Sequence edits in a minibinder modelled against peptide deformylase

The surface covered by the binder comprised a cluster of loops and a short helix on peptide deformylase from Pseudomonadota, together with the helices near the enzyme's C-terminus. It mixed hydrophobic side chains with exposed backbone and charged residues. The binder had 64 residues and three helices. All structures and all effects of the edits were computed, not measured.

Target sequence: MERMCLGLALYLLGSTTSMAMDIVTIEQPEYRKVLKSKAQEVQFPLSQEDKKLIAAMKTKLHGLGGVGLAAPQVNCAKRIIAIYIPEESTLLRDNVNKFYPMHIMINPSYEPIAGSEMRQDFEGCYSVSSKSGKVPRYEQITVSYYDESGRFHQQIEEGFYARVLQHEIDHLNGFLILDRLTPDCIQGSVEEMMALRRESLPPEKRALFDQVIARKAKK

Starting binder sequence: MDEEFMRNLLNFGGHGFLTLEELKEILEDMLRRGIADSPAFRRIARRVIRALERRIREERRARR

A model of the two together, with the target as the first chain:
Amino acid sequence: MERMCLGLALYLLGSTTSMAMDIVTIEQPEYRKVLKSKAQEVQFPLSQEDKKLIAAMKTKLHGLGGVGLAAPQVNCAKRIIAIYIPEESTLLRDNVNKFYPMHIMINPSYEPIAGSEMRQDFEGCYSVSSKSGKVPRYEQITVSYYDESGRFHQQIEEGFYARVLQHEIDHLNGFLILDRLTPDCIQGSVEEMMALRRESLPPEKRALFDQVIARKAKK
Amino acid sequence: MDEEFMRNLLNFGGHGFLTLEELKEILEDMLRRGIADSPAFRRIARRVIRALERRIREERRARR
């Protein structure tokens, strides 16, 4: 029996003046279940609801200006993620090896490559408003997934893309950055981590960081 | 400063709440003023500017 996810249903109704496809957070008790539970596998061929959810997720990620989004973050308990690694990712990240246009992964999973090192680096999460930090992730993983046409893919990924994939796939298994940050990890408020990230940048990237902040403040 | 902007800036892999045009303007200004004077950063900035120009054209064409 197929259920329409509540996030998509509210978005499609369009009649509520406040309900674009909203991000849900762990600080909202009513959304803990969808964020902390294993999401449901998607069946092929994709239903019309699946296609509408995918389109809405692409639109939402584009509007956020981010690099990844998982369906549980929009209150949909389905194993779907959207990823976007554009050229500008290289401006403030040093481990971007390849660019990826907006794309969807369905029923994805990952496993670390044997012997892969873990690297800690800054991550924030739209669904965790109170905390961020330097999150340990595997540098290299094997990722398995289905694309929108139902074709299976399996490949080794590394660097920033692998970090984003681990973050988004973790959402499908009920894991947040809160679950990966151990007590000895650098962590704190989003504001504190933003300040630390700025200080960690080389001068030219720090200058860019400051120009972006100044431009936003003028708007 | 709103929380979404701060999270995007913390993760900065896209343009956040800046338009493609605004990000392009920042990069062009930095290159013109010599603010980011390393050869590696200049190479990256120029590559990103070209990609932004392509995407801006595509967005304008789609709106027509």
């Amino acid at each position: 029996m197929e259920r329409m996810c509540l996030g998509l249903a509210l978005y499609l109704l369009g009649s509520t003046t406040s309900m674009a496809m909203d991000i849900v957070t762990i600080e909202q008790p009513e959304y803990r279940k969808v964020l902390k539970s294993k999401a449901q596998e998607v069946q092929f061929p994709l239903s019309q609801e699946d296609k509408k959810l995918i389109a809405a997720m692409k639109t939402k990620l584009h509007g956020l200006g981010g690099v990844g989004l998982a369906a549980p973050q929009v209150n949909c308990a389905k194993r779907i993620i959207a990823i976007y690694i554009p050229e500008e990712s290289t401006l403030l990240r040093d481990n971007v090896n390849k660019f990826y246009p907006m794309h969807i992964m369905i029923n994805p999973s990952y496993e670390p490559i044997a012997g892969s090192e873990m690297r800690q680096d800054f991550e924030g999460c739209y669904s965790v408003s109170s905390k961020s930090g330097k999150v340990p992730r595997y540098e290299q993983i094997t990722v398995s997934y289905y694309d929108e046409s139902g074709r299976f893919h399996q490949q080794i990924e590394e660097g920033f893309y692998a970090r984003v994939l681990q973050h988004e796939i973790d959402h499908l298994n009920g894991f947040l950055i809160l679950d990966r940050l151990t007590p000895d990890c650098i962590q704190g408020s989003v504001e504190e981590m933003m300040a630390l990230r700025r200080e960690s940048l080389p001068p030219e990237k720090r200058a860019l960081f400051d120009q972006v902040i100044a431009r936003k403040a003028k708007k | 400063m709103d929380e979404e902007f701060m999270r995007n800036l913390l993760n900065f892999g896209g343009h956040g709440f800046l338009t493609l045009e605004e990000l392009k303007e920042i990069l062009e200004d930095m290159l013109r003023r010599g603010i980011a004077d390393s050869p590696a950063f200049r190479r990256i900035a120029r590559r990103v500017i070209r990609a932004l120009e392509r995407r801006i054209r595509e967005e304008r064409r789609a709106r027509r």

Each design was made from, and compared with, the best design so far, initially the starting sequence. Edited positions always belong to the binder.

Design 1 carried G14Q, at a loop glycine that lay at the edge of contact with target Gly65, Val67, Pro86 and Glu88. The calculation showed no preference, and the edit was dropped. The glutamine rested against target Gly65, Gly66, Val67 and Pro86, suggesting room for a side chain but little reward for this one.

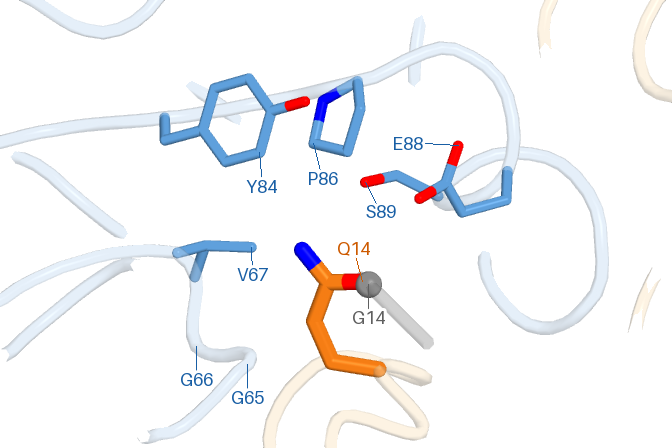
G14Q near target Gly65, Val67 and Pro86, with the old side chain gray, the new one orange and target residues blue. In every panel, a dashed line is a polar contact in that particular model; a bond that most other predictions lack is treated as absent in the text.

In design 2, A36N replaced a loop alanine lying against target Glu204. The modelled interaction got weaker, so alanine stayed. Asparagine still touched Glu204, reached target Ala207 and hydrogen-bonded to the backbone of target Pro203. These added contacts did not explain the loss.

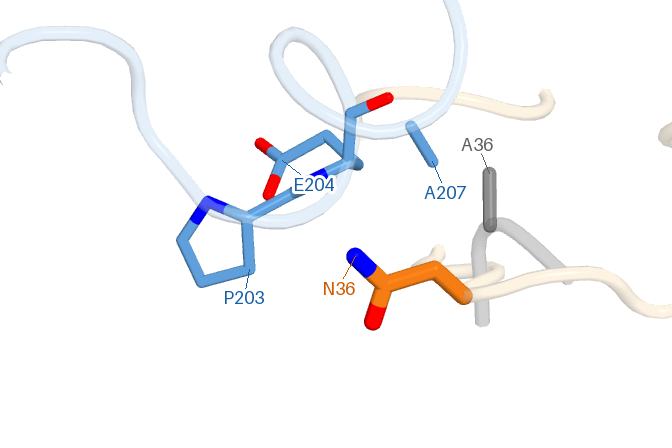
A36N with target Pro203, Glu204 and Ala207.

Design 3 combined L9G and F41W. Leu9, in helix 1, had contacted target Met194, Phe209 and Ile213, and Phe41, in helix 3, target Glu204 and Leu208. Predicted binding was essentially unchanged, and neither edit was kept. Gly9 exchanged its hydrophobic contacts for a backbone hydrogen bond with target Gly124, while Trp41 extended to target Leu91. Losses and gains may have cancelled.

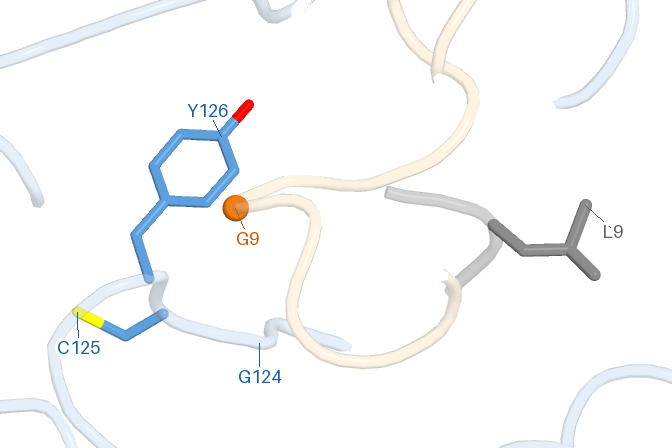
L9G with target Gly124, Cys125 and Tyr126, the old binder overlaid on the new pose.

Design 4 introduced S38V at a loop serine that only grazed target Glu204. It was favored by the calculation and became the best design so far. Valine packed against Glu204, and binder His15 gained contact with target Glu88. The branched, nonpolar side chain probably fitted the glutamate's aliphatic stem better than serine had.

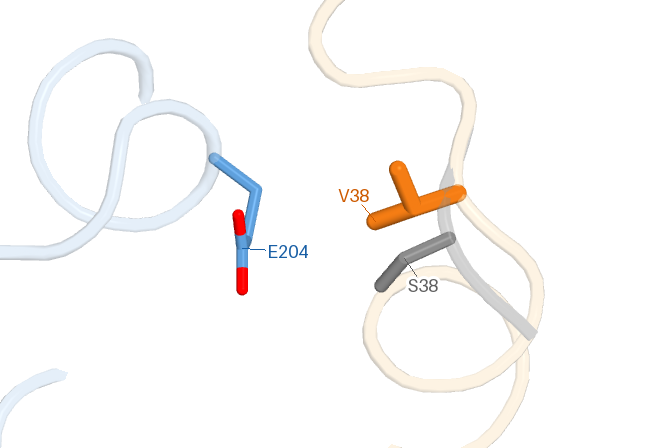
S38V beside target Glu204.

Design 5 paired E22D with E59L. In helix 2, Glu22 had touched target Arg215 and formed a salt bridge with target Lys219; in helix 3, Glu59 had hydrogen-bonded to target His62. The modelled interaction held steady, and both edits were discarded. Asp22 bridged to both basic residues, as suited an acidic side chain there, whereas Leu59 had no lasting partner.

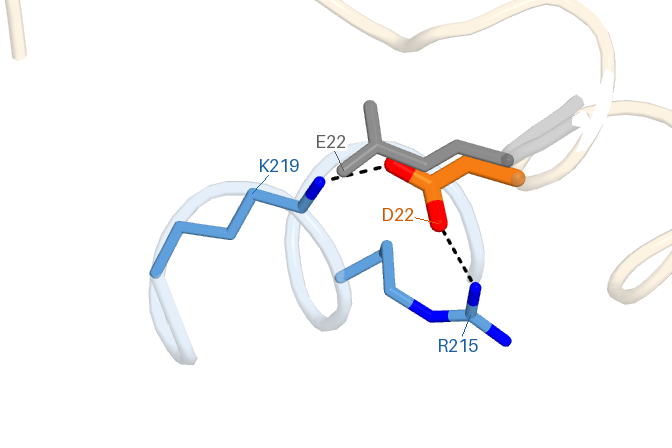
E22D with target Arg215 and Lys219.

The edit in design 6 was R7H, at a helix 1 arginine resting on target Ser129. The calculation neither favored nor disfavored it, and it was not retained. Histidine lay along target Gly124, Cys125 and Tyr126 and hydrogen-bonded to the backbone of target Cys125 and Val128. Binder Phe12 lost contact with target Glu123, possibly offsetting this fit.

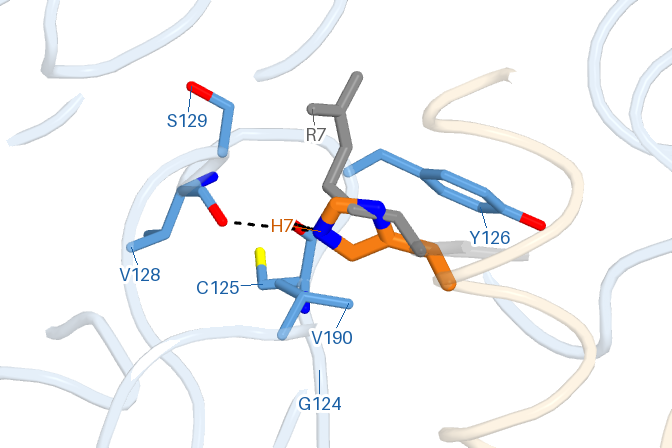
R7H with target Gly124, Cys125, Tyr126, Val128 and Ser129.

Design 7 tested E3N, where a helix 1 glutamate just brushed target Ser129. Predicted binding stayed level, and the glutamate remained. Asparagine made no persistent contact, consistent with a peripheral position.

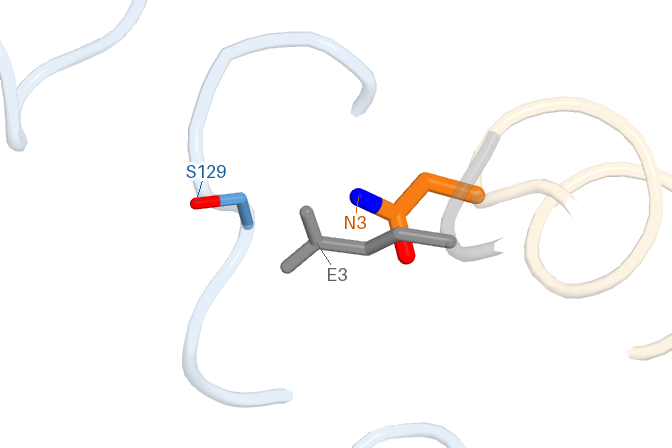
E3N near target Ser129.

In design 8, L10M altered a helix 1 leucine touching target Met193 and Arg197, and R54N removed a helix 3 salt bridge with target Glu87. The calculation registered little difference, and the pair was set aside. Met10 additionally contacted target Phe122, Val190 and Met194 and made a backbone hydrogen bond with target Gly124, while Asn54 left the interface. This hydrophobic patch apparently accepted a longer, flexible side chain.

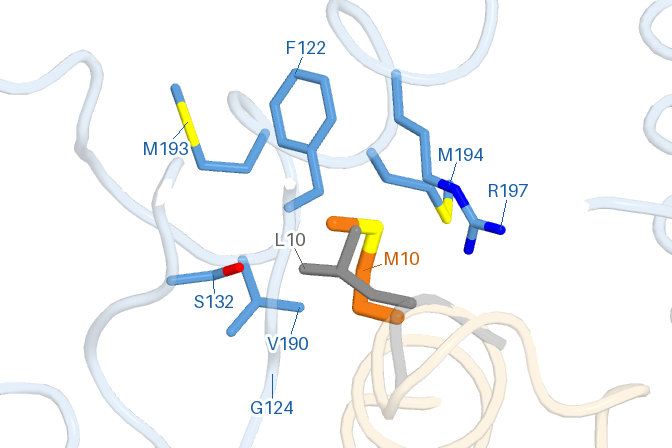
L10M among target Phe122, Val190, Met193, Met194 and Arg197.

Design 9 placed G13N in the loop after helix 1, where glycine had skimmed target Gly65 and Val67. The modelled interaction was no stronger or weaker, so glycine was kept. Asparagine hydrogen-bonded to the Gly65 backbone, perhaps gaining only what it cost to shed water from these polar groups.

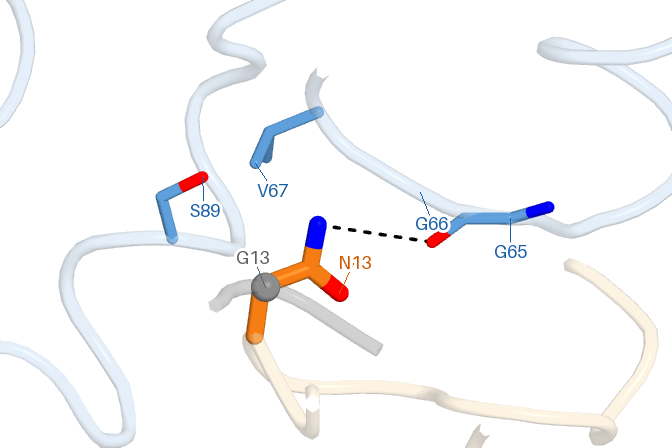
G13N with target Gly65, Gly66, Val67 and Ser89.

Design 10 contained H15L and I26V. The loop residue His15 had lain against target Glu88, and Ile26, in helix 2, against target Gln211, Val212 and Arg215. The predicted affinity hardly moved, and neither edit was carried forward. Leu15 turned to target Leu91 and Leu92, plausible partners for a nonpolar residue. The shorter Val26 kept Gln211 and Arg215 but no longer reached Val212.

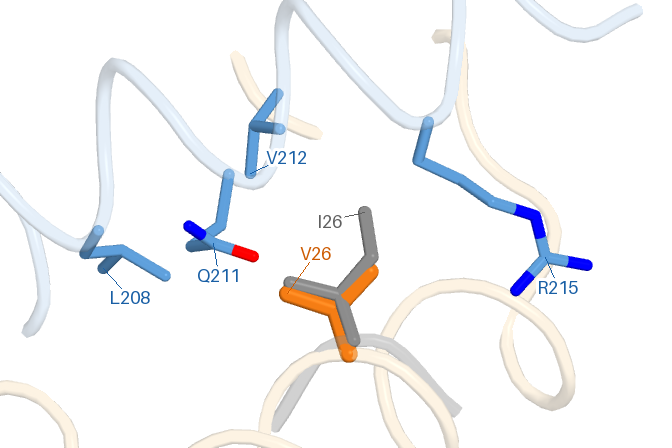
I26V with target Gln211, Val212 and Arg215.

Design 11 changed the arginine paired with target Glu87 through R54H. The calculation was indifferent, and arginine stayed. Histidine formed no stable contact, implying that this salt bridge contributed little.

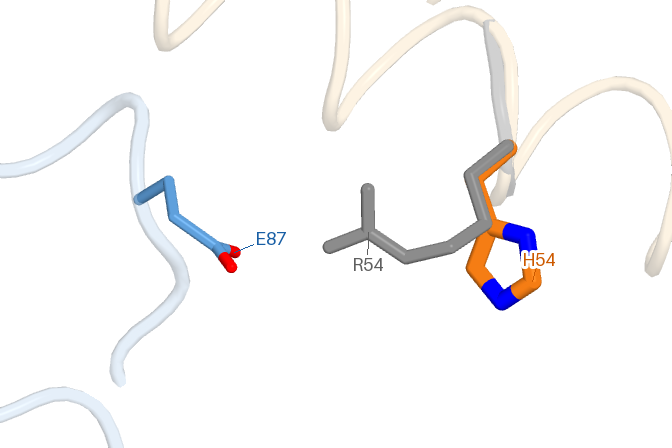
R54H near target Glu87.

Design 12 brought together R7H and I26V, at the residues touching target Ser129 and target Gln211, Val212 and Arg215, respectively. It was predicted to bind more tightly and became the best design so far, with both edits joining S38V. His7 packed on target Gly124, Cys125, Tyr126 and Val190 and hydrogen-bonded to the Cys125 backbone, while Val26 retained Gln211 and Arg215. Binder Asp2 gained a salt bridge with target Lys216, and binder Phe12 shifted toward target Leu92. Since R7H alone had made no difference, nor had I26V alongside H15L, the gain may have required the combination.

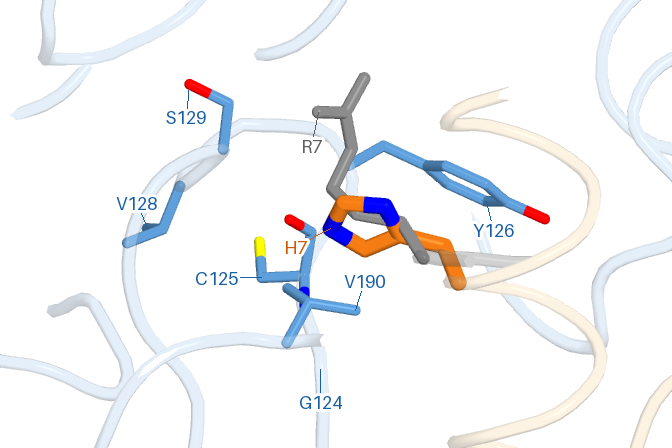
R7H with target Gly124, Cys125, Tyr126 and Val190.

In design 13, E4D shortened a helix 1 glutamate that leaned on target Leu64. Predicted binding was about the same, and the edit was not adopted. Aspartate only just reached target Leu64 and Tyr126, so the original contact was probably minor.

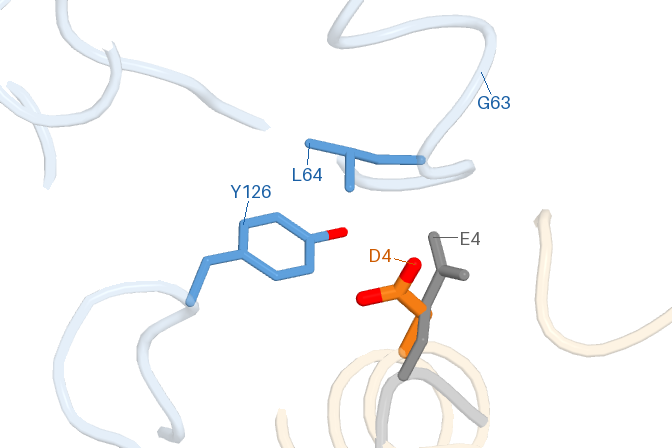
E4D near target Leu64 and Tyr126.

Design 14 joined F5I to I35Q. Phe5, in helix 1, had covered target Val212, Ile213 and Lys216, while the loop residue Ile35 had scarcely met target Ala207 and Gln211. The calculation strongly disfavored the pair, which was rejected. Ile5 kept only Lys216, Gln35 hydrogen-bonded to Gln211, and the salt bridge from binder Asp2 disappeared. Losing the aromatic cover over Val212 and Ile213 was a plausible cause, although neither edit was tested alone.

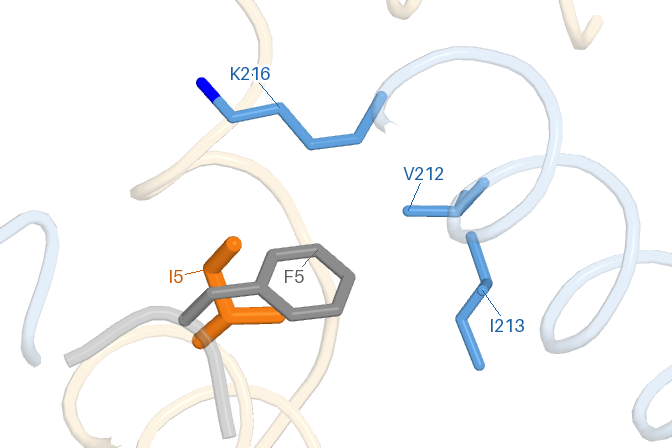
F5I with target Val212, Ile213 and Lys216.

Design 15 made the edit L10P, at a leucine then nestled among target Phe122, Met193, Met194 and Arg197, with a backbone hydrogen bond to the last. It was predicted to bind more weakly, and leucine was retained. Proline preserved only the hydrogen bond, and binder Phe5 and His7 also lost interactions. Unlike methionine, proline was probably too short for the patch, and it may have distorted helix 1.

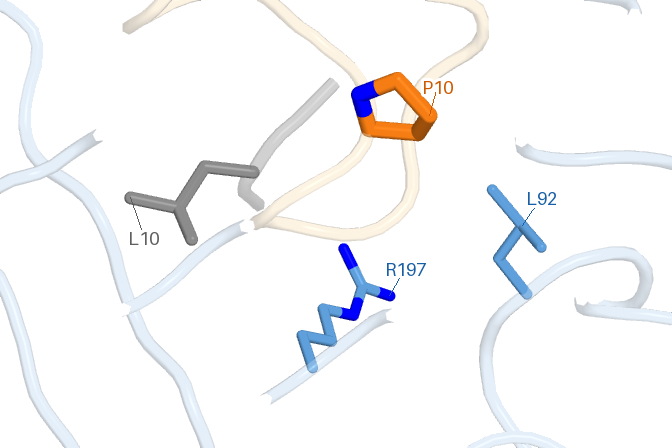
L10P with target Leu92 and Arg197, the old binder overlaid on the new pose.

Design 16 combined E4D, at the contact with target Leu64, and I44Q, at a helix 3 isoleucine against target Thr90. The modelled interaction changed little, and both were dropped. Asp4 again made only marginal contact. Gln44 hydrogen-bonded to target Thr90 and Lys205 and touched target Leu91, so an amide seemed compatible with this partly polar site.

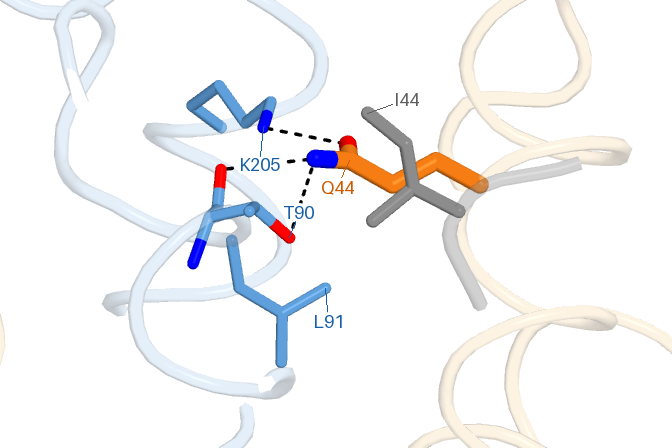
I44Q with target Thr90, Leu91 and Lys205.

Design 17 comprised V26N and A51S. Val26 had rested on target Gln211 and Arg215, and Ala51, in helix 3, on target Glu87. The modelled interaction became much weaker, and the edits were discarded. Both new residues hydrogen-bonded to those same partners, but the binder's loop lost the hydrogen bonds from Gly13 to target Ser89 and from His15 to target Gly65. Partly burying polar groups or destabilizing the helices may have been costly; the two edits' effects could not be separated.

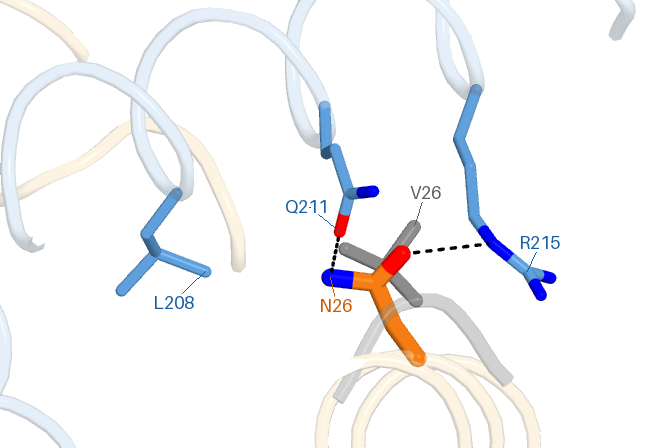
V26N with target Leu208, Gln211 and Arg215.

Design 18 applied I44Q alone to the isoleucine on target Thr90. The calculation showed no clear change, and isoleucine stayed. Glutamine again bonded to target Thr90 and Lys205 and touched target Leu91, apparently an even trade for nonpolar packing. Binder Val38 lost its contact with target Glu204, suggesting that this contact might not fully account for the benefit of S38V.

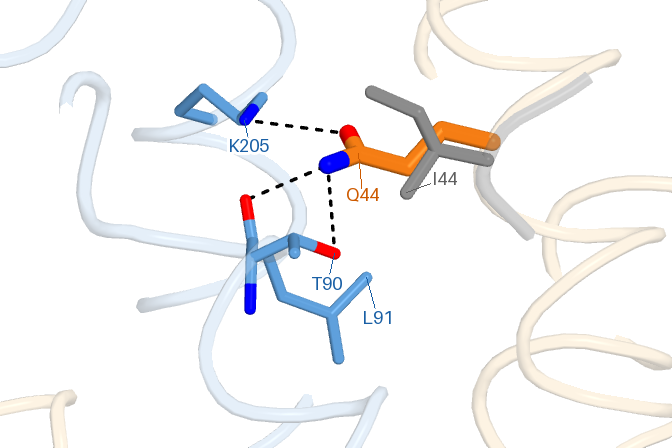
I44Q beside target Thr90, Leu91 and Lys205.

The best design overall was design 12, carrying R7H, I26V and S38V. The calculation favored it by a wide margin over the starting sequence, and its interface was predicted with confidence.

Final binder sequence: MDEEFMHNLLNFGGHGFLTLEELKEVLEDMLRRGIADVPAFRRIARRVIRALERRIREERRARR

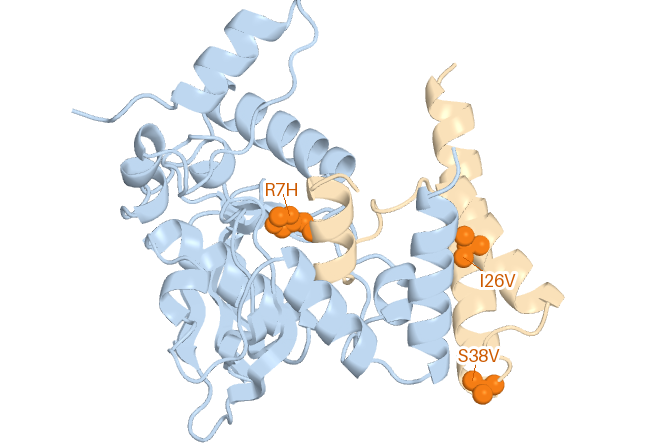
The final complex, with the target pale blue, the binder pale orange and the side chains at R7H, I26V and S38V as orange spheres.

Overall, the predictions favored a largely hydrophobic interface supported by hydrogen bonds to the target's loops. In binder helix 1, they favored keeping a long nonpolar residue at position 10 against target Met193 and Arg197, and probably an aromatic ring at position 5 over target Val212 and Ile213. Histidine at position 7, along target Gly124 to Tyr126, was favored together with valine at position 26, against target Gln211 and Arg215. Near target Glu204, the calculation preferred alanine at position 36 and valine at position 38. Binder Asn8, Asn11, Phe12, Leu23 and Met30 also formed part of the modelled interface but were never varied, whereas positions 3, 4, 13, 14, 44 and 54 tolerated the edits tried. The predictions argued against proline at position 10, asparagine at position 36, and the pairs F5I with I35Q and V26N with A51S. Replacing a small or nonpolar residue with a polar one added hydrogen bonds repeatedly without improving predicted binding.